User: The target is HD_0986, a putative double-stranded DNA mimic protein from Gammaproteobacteria: MHKLTPDEAIDIAYDIFLEMAGEHLEPADILLFNLQFEERGAVEMVETSDRWEEEIGTLIDPTAFAEVWVGLVNDKDEMDDVFARFLISHQAENREYHVIWKE

The starting minibinder is: PEKEKEEVRKLLEEVLEAGKKLVEKAEKEGGDPKIIGKQKQLGRNVKQLLKLLEKSETKEEVEKVVEYLDIIIARMDAVKKKLQ

A model of the two together, with the target as the first chain:
């Protein structure tokens, strides 16, 4: 089974964000706000897996997904304002994903 | 606007290629992954500008793409400085 690399997960999340943001943001707003995309490590995903069931209303296997955050970074290049979190299945066939918007 | 679009397309492609080379060099030299990630994101932004340019039908729309490209170039300069 091919697992998504960080760059592959970010590319998928970027495309999803552009499609969803197009109803509320222009594609150029990602550029104008200097939004960054950050893949979260597998250990962090396992530690937060209980939250996923509550936030998306279904059980998921956190080892079957990549997590990507999109948001703003501060002067220390730390992401401190997260706009959305993406769960993207490693399984390419009928690729499942979930988006959790801030608030 | 077709001649103008061709000129802008060439610029976008050159910027995209320059960004790829900057990433390749920085990864080889052990650059800060967070800063390299910023350059990778700028590359994604250039690819989206290429798509936007192809949909552009007026000089005003093409000029807007140039405005966005100028922002990317300035950010690439900042990234290059941080990687030194």
């Amino acid at each position: 089974m091919h697992k998504l690399t960080p760059d592959e997960a970010i590319d998928i999340a970027y495309d999803i964000f552009l499609e969803m943001a197009g109803e509320h943001l222009e594609p150029a707003d990602i550029l104008l706000f200097n939004l960054q995309f950050e893949e979260r490590g597998a250990v962090e995903m396992v530690e937060t897996s209980d939250r996923w069931e509550e936030e998306i209303g279904t059980l998921i296997d956190p080892t079957a997904f990549a997590e990507v955050w999109v948001g703003l970074v501060n002067d220390k290049d730390e992401m401190d304002d997260v706009f959305a979190r993406f769960l993207i299945s490693h399984q390419a066939e009928n690729r499942e994903y979930h988006v959790i918007w801030k608030e | 606007p077709e001649k103008e679009k061709e000129e802008v397309r060439k610029l976008l492609e050159e910027v995209l290629e320059a960004g790829k080379k900057l990433v390749e060099k920085a990864e080889k030299e052990g650059g800060d992954p967070k800063i390299i990630g910023k350059q990778k994101q700028l590359g994604r932004n250039v690819k989206q500008l290429l798509k936007l340019l192809e949909k552009s039908e007026t000089k005003e729309e093409v000029e807007k793409v140039v405005e966005y490209l100028d922002i990317i170039i300035a950010r690439m300069d900042a990234v290059k400085k941080k990687l030194q």

Where do they meet?

Model: The binder's second helix lies across target Asp7, Ile10, Asp11, Tyr14 and Leu18 and reaches the Asp77 loop. Its third helix covers target Ala28, Leu31, Leu32 and Asn34. All structures and binding changes here are computed, with none confirmed by measurement.

User: Would changing binder Arg44 to Phe and Arg75 to Leu mature affinity?

Model: No, predicted affinity erodes sharply, with no reliable complex. Arg44 forms a salt bridge with target Asp11, and Arg75 hydrogen-bonds to the backbone of target Leu31 and Leu32. Hydrophobic replacements can do neither, though their effects cannot be separated here.

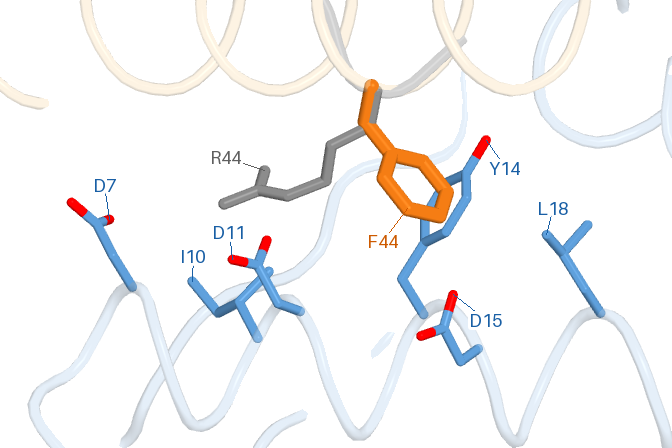
Arg44 to Phe overlaid on the earlier pose near target Asp11 and Tyr14, with the old side chain gray, the new orange and target residues blue. Throughout, dashed lines are the polar contacts of just the one model drawn; the discussion ignores those that don't recur across predictions.

User: Tell me what Gln41 to Lys, Tyr68 to Phe and Arg75 to Tyr do to affinity.

Model: They lower it greatly in the prediction, leaving the pose uncertain. Gln41 rests against target Tyr14 and Phe37, and Tyr68 against target Ala28 and Leu32. Losing Arg75 again is one possible cause.

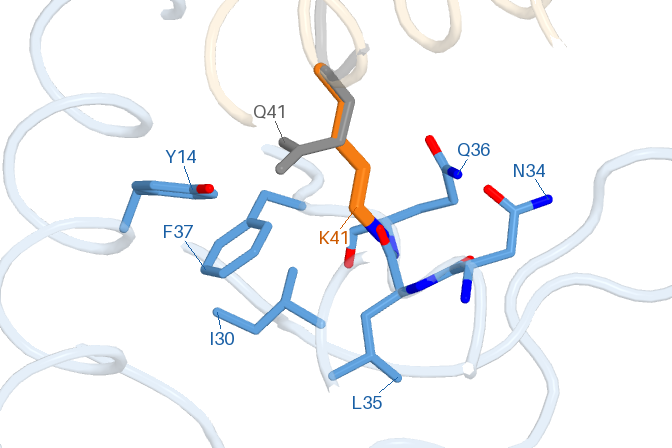
Gln41 to Lys overlaid near target Tyr14 and Phe37.

User: Evaluate Arg75 to Leu alone.

Model: Predicted affinity decreases steeply, and no dependable pose emerges. Leucine's side chain cannot donate hydrogen bonds to the target backbone, which probably explains why this change suffices.

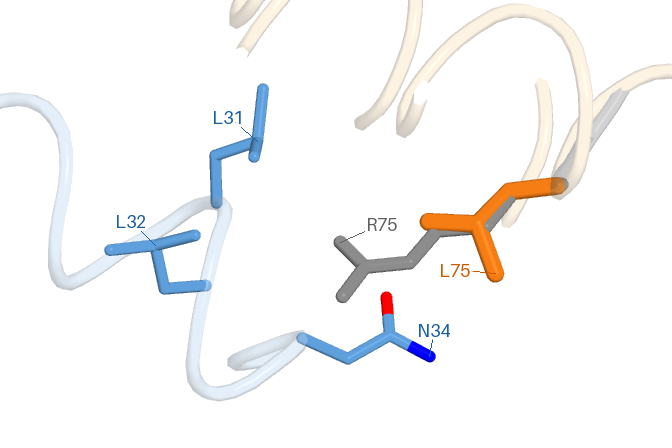
Arg75 to Leu overlaid near target Leu31, Leu32 and Asn34.

User: Is the binder improved by Lys38 to Arg?

Model: It appears so in the model, and this becomes the running best. Lysine, on the second helix, only pairs with target Asp77. Arginine keeps that salt bridge, adds one to target Glu38, hydrogen-bonds to the Asp77 backbone and lies against target Gln36 and Val73. Its broad guanidinium group likely suits several partners at once.

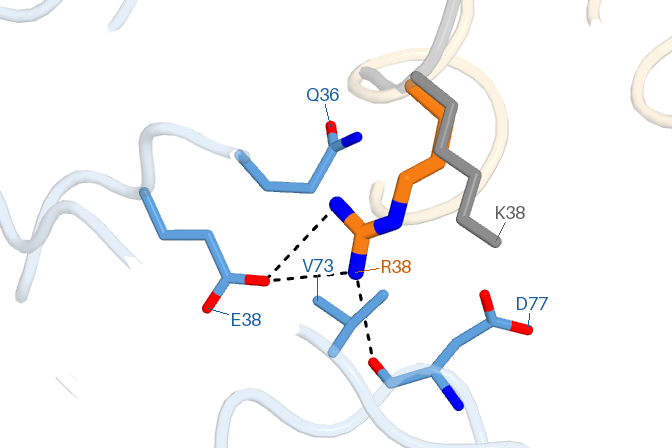
Lys38 to Arg among target Gln36, Glu38, Val73 and Asp77.

User: Would Arg75 to His mature affinity?

Model: No, computed affinity erodes badly and the placement is unreliable. Histidine can donate hydrogen bonds, but is probably too short to replace arginine at the target backbone.

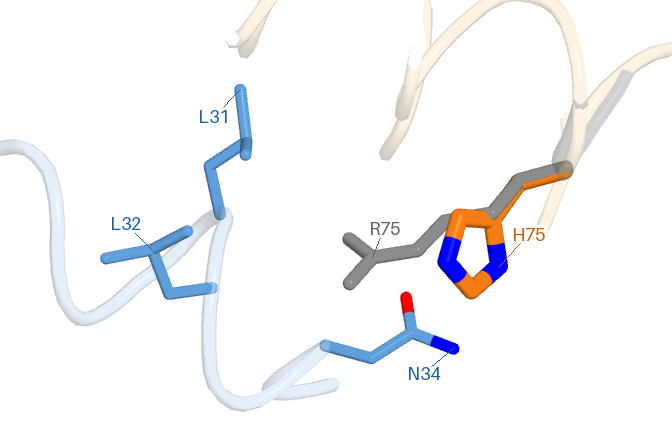
Arg75 to His overlaid near target Leu31 and Leu32.

User: What do Lys40 to His and Arg75 to Tyr do to affinity?

Model: They are predicted to lower it severely, without a credible pose. Mostly neutral histidine would weaken Lys40's pairing with target Asp7, but losing Arg75 could account for everything.

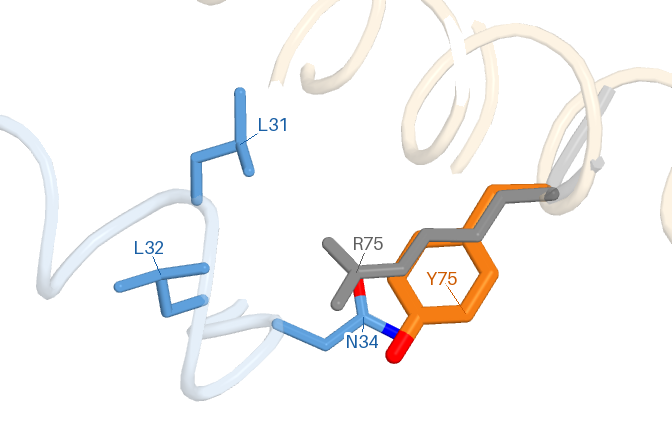
Arg75 to Tyr overlaid near target Leu31, Leu32 and Asn34.

User: Evaluate Gln41 to Asn with Tyr68 to His.

Model: Predicted affinity increases, and both join Arg38 in the running best. Asn41 trades contact with target Tyr14 and Phe37 for a hydrogen bond to the target's Leu35 backbone. His68 still touches target Ala28 and Leu32 and adds a bond to the Ala28 backbone. Either new bond may help, although Arg38 loses its bridge to target Glu38.

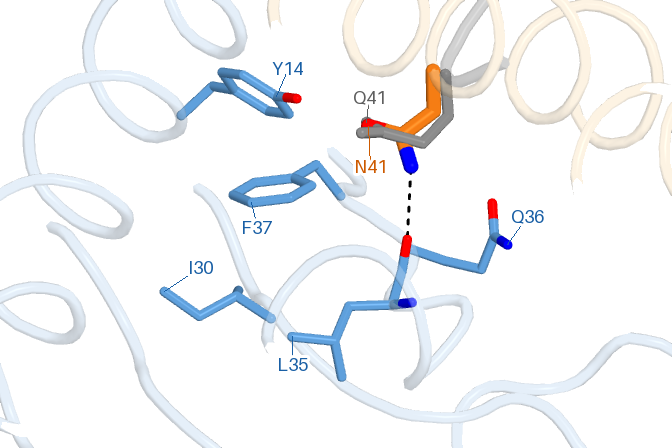
Gln41 to Asn near target Tyr14, Leu35 and Phe37.

User: Is the binder improved by Gly31 to Ala, Lys34 to Arg and Gln48 to Leu?

Model: It appears so computationally, and all three enter the running best. Leu48 gives up target Tyr14 but keeps target Leu18 and Leu31, plausibly better company for a nonpolar side chain. Arg34 retains the bond to the target's Asp77 backbone, while Ala31, in a loop, makes no lasting contact. Asn41 now bonds to target Gln36 and the Phe37 backbone, and Arg38 regains target Glu38. No single change can claim the gain.

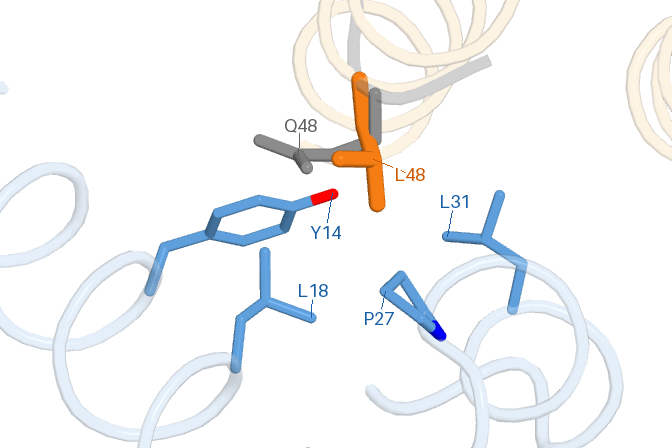
Gln48 to Leu beside target Leu18 and Leu31.

User: Would His68 to Tyr with Arg75 to Lys mature affinity?

Model: No, modelled affinity erodes. Tyr68 exchanges the bond to the target's Ala28 backbone for one to target Asp29. Lys75 only grazes target Phe33 and Asn34, losing arginine's backbone bonds, which suggests that charge alone is insufficient, though either change may contribute.

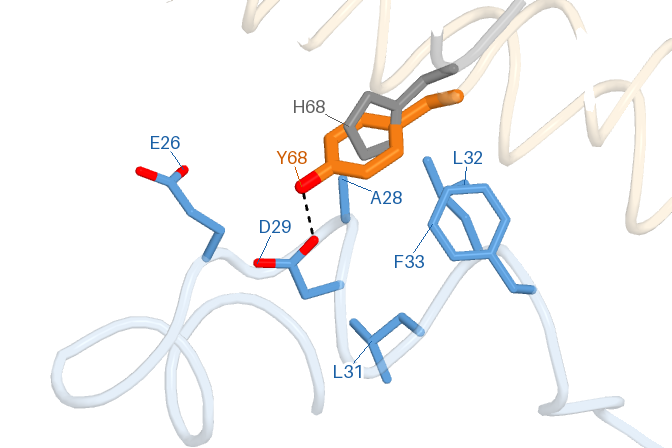
His68 to Tyr near target Ala28, Asp29 and Phe33.

User: Tell me what Arg38 to Lys does to affinity.

Model: It lowers predicted affinity drastically, leaving no trustworthy pose. Lysine probably cannot span target Glu38 and Asp77 as arginine does. The starting design docks with lysine here, however, so the size of the drop seems to depend on the intervening changes.

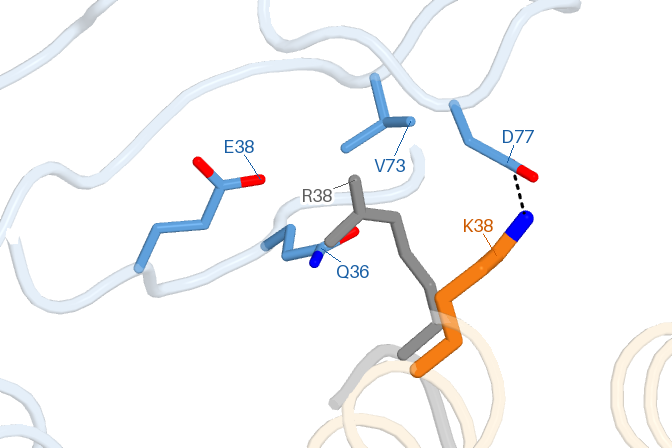
Arg38 to Lys near target Glu38 and Asp77.

User: Evaluate Lys82 to Tyr.

Model: Computed affinity decreases greatly, and the docking is uncertain. Lys82, near the end of the third helix, forms a salt bridge with target Asp77 that neutral tyrosine cannot supply.

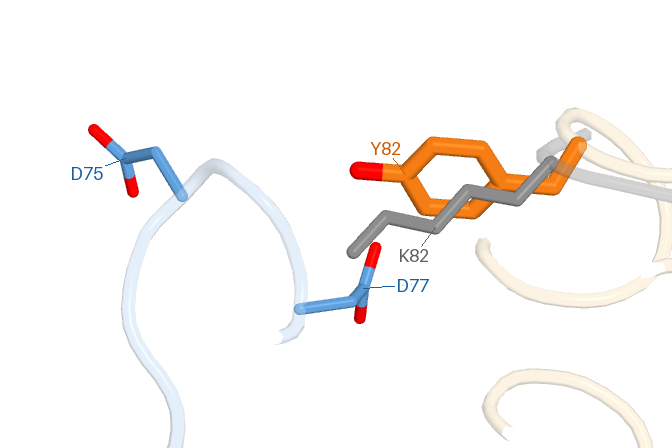
Lys82 to Tyr overlaid near target Asp75 and Asp77.

User: Is the binder improved by Arg38 to Pro and Lys64 to His?

Model: It appears not; predicted binding worsens greatly, without a convincing pose. Proline removes Arg38's network and may distort the helix, while histidine likely forfeits Lys64's salt bridge to target Asp29.

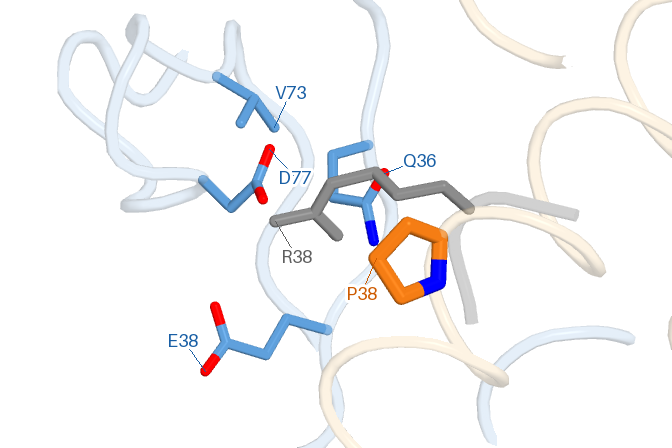
Arg38 to Pro near target Glu38 and Asp77.

User: Would Arg75 to Leu mature affinity in the current running best?

Model: No, predicted affinity again erodes sharply, with no settled pose. The gains elsewhere apparently cannot replace the bonds to the target's Leu31 and Leu32 backbone.

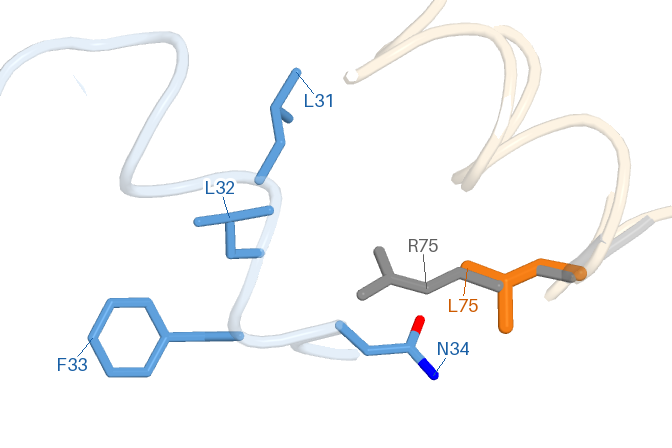
Arg75 to Leu overlaid near target Leu31, Leu32 and Phe33.

User: What does Arg44 to Tyr do to affinity?

Model: It lowers modelled affinity severely, leaving the pose in doubt. Arg44 now bridges target Asp7 and Asp11 while lying against target Ile10 and Tyr14. An aromatic ring might pack there but, like the earlier phenylalanine, offers the acids no charge.

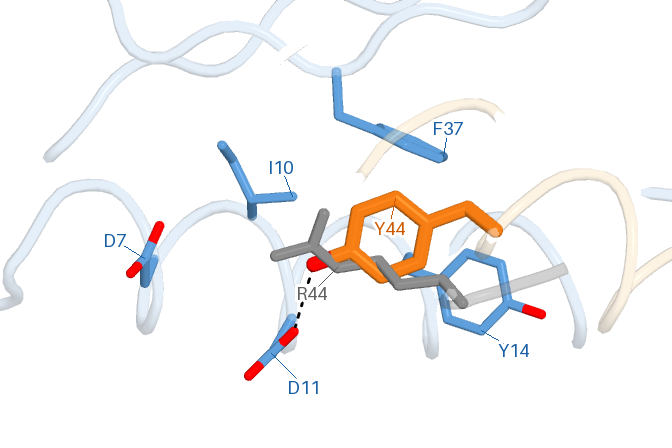
Arg44 to Tyr near target Asp7, Asp11 and Tyr14.

User: Evaluate Lys40 to Ala, Asn45 to Lys and Leu48 to Ala.

Model: Expected affinity decreases steeply, with no reliable arrangement. Three interactions are at stake together: Lys40's salt bridge to target Asp7, Asn45's hydrogen bond to target Tyr14, and Leu48's cover over target Leu18 and Leu31.

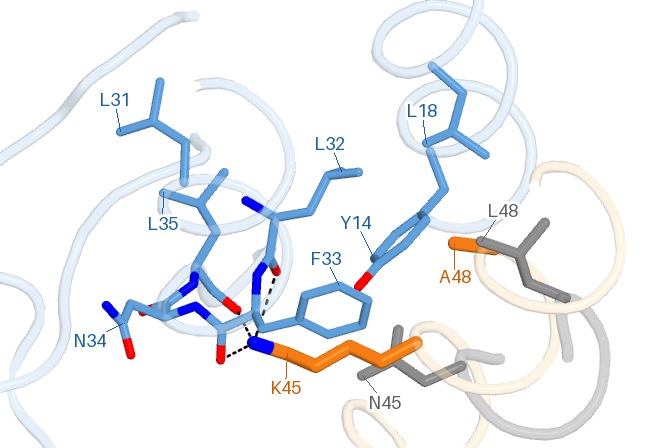
Asn45 to Lys and Leu48 to Ala near target Tyr14, Leu18 and Leu31.

User: Is the binder improved by Arg34 to Asp, Asn45 to Tyr and Leu49 to Val?

Model: It appears not; computed binding is far worse and the pose unresolved. Asp34 may repel target Asp77, Tyr45 may crowd target Tyr14, and Val49 may fall short of target Leu31.

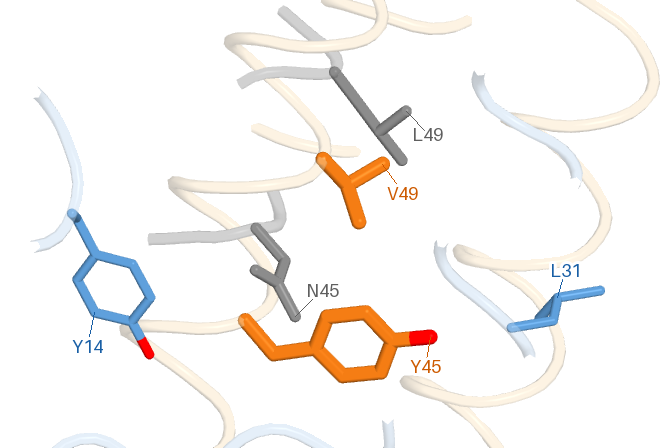
Asn45 to Tyr and Leu49 to Val near target Tyr14 and Leu31.

User: Would Leu48 to Ile with Ile71 to Thr mature affinity?

Model: No, predicted affinity erodes heavily. Ile48 keeps target Leu18 but swaps Leu31 for Tyr14, Pro27 and Ile30, while Thr71 loses a faint contact with target Leu32. Binder Leu52 also leaves target Pro27 and Ala28, and Arg44 loses target Asp7. The two β-branched replacements may shift the helices, but the contacts do not establish that.

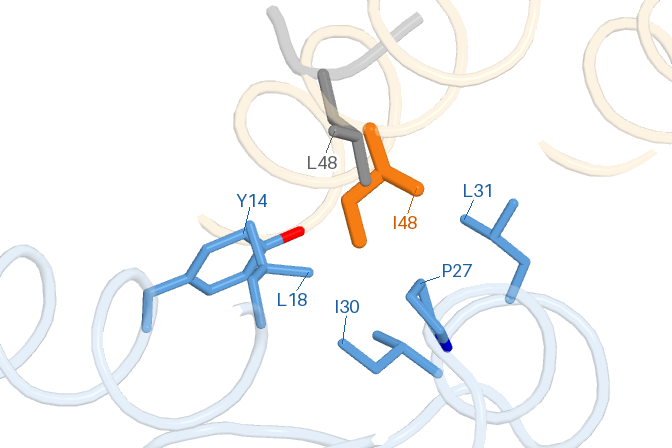
Leu48 to Ile near target Tyr14, Leu18, Pro27 and Leu31.

User: Tell me what Asn41 to Val does to affinity.

Model: It lowers it in the prediction. Valine touches target Gln36 and Phe37 but cannot make asparagine's hydrogen bonds to them, and Arg38 loses target Glu38. Bonds gained elsewhere apparently do not compensate.

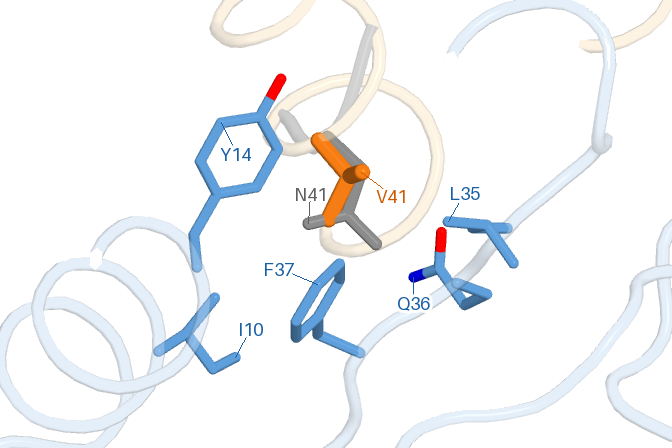
Asn41 to Val beside target Gln36 and Phe37.

User: Evaluate Arg75 to Thr.

Model: Predicted affinity decreases greatly. Threonine just brushes target Asn34, apparently too short for the Leu31 and Leu32 backbone, and His68 loses its bond to target Ala28.

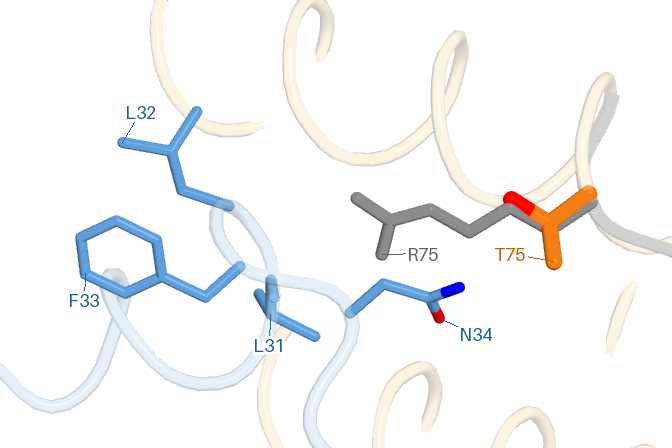
Arg75 to Thr near target Leu31, Leu32 and Asn34.

User: Which design is best overall, and what does this target want?

Model: The mutant carrying Ala31, Arg34, Arg38, Asn41, Leu48 and His68 is predicted to bind far better than the start, with a confidently modelled interface: PEKEKEEVRKLLEEVLEAGKKLVEKAEKEGADPRIIGRQKNLGRNVKLLLKLLEKSETKEEVEKVVEHLDIIIARMDAVKKKLQ

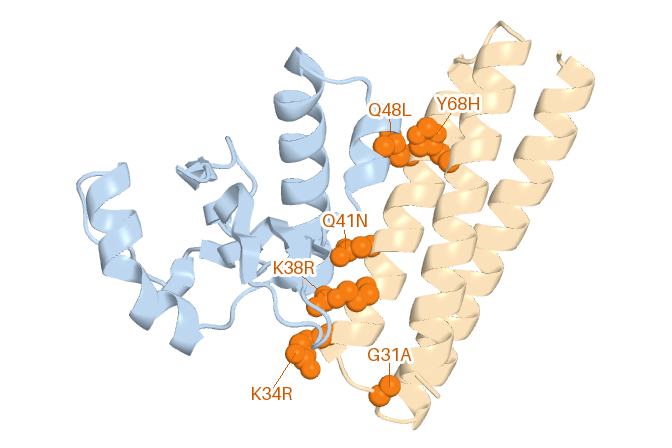
The final complex, with the target pale blue, the binder pale orange and changed side chains as orange spheres.

The predictions favor positive side chains facing the target's acids: Arg38 at Glu38 and Asp77, Arg44 at Asp7 and Asp11, and Lys82 at Asp77. They also favor Arg75 for bonding to the target's Leu31 and Leu32 backbone, and a small polar Asn41 beside target Gln36 and Phe37.

With support only from combined changes, they favor Leu48 on the target's leucine patch, Asn45 at target Tyr14, His68 at target Ala28, and Lys40 and Lys64 at target Asp7 and Asp29. They disfavor replacing Arg75, shortening Arg38 even to lysine, putting aromatics at binder positions 44 or 82, and trading Asn41's hydrogen bonds for hydrophobic contact.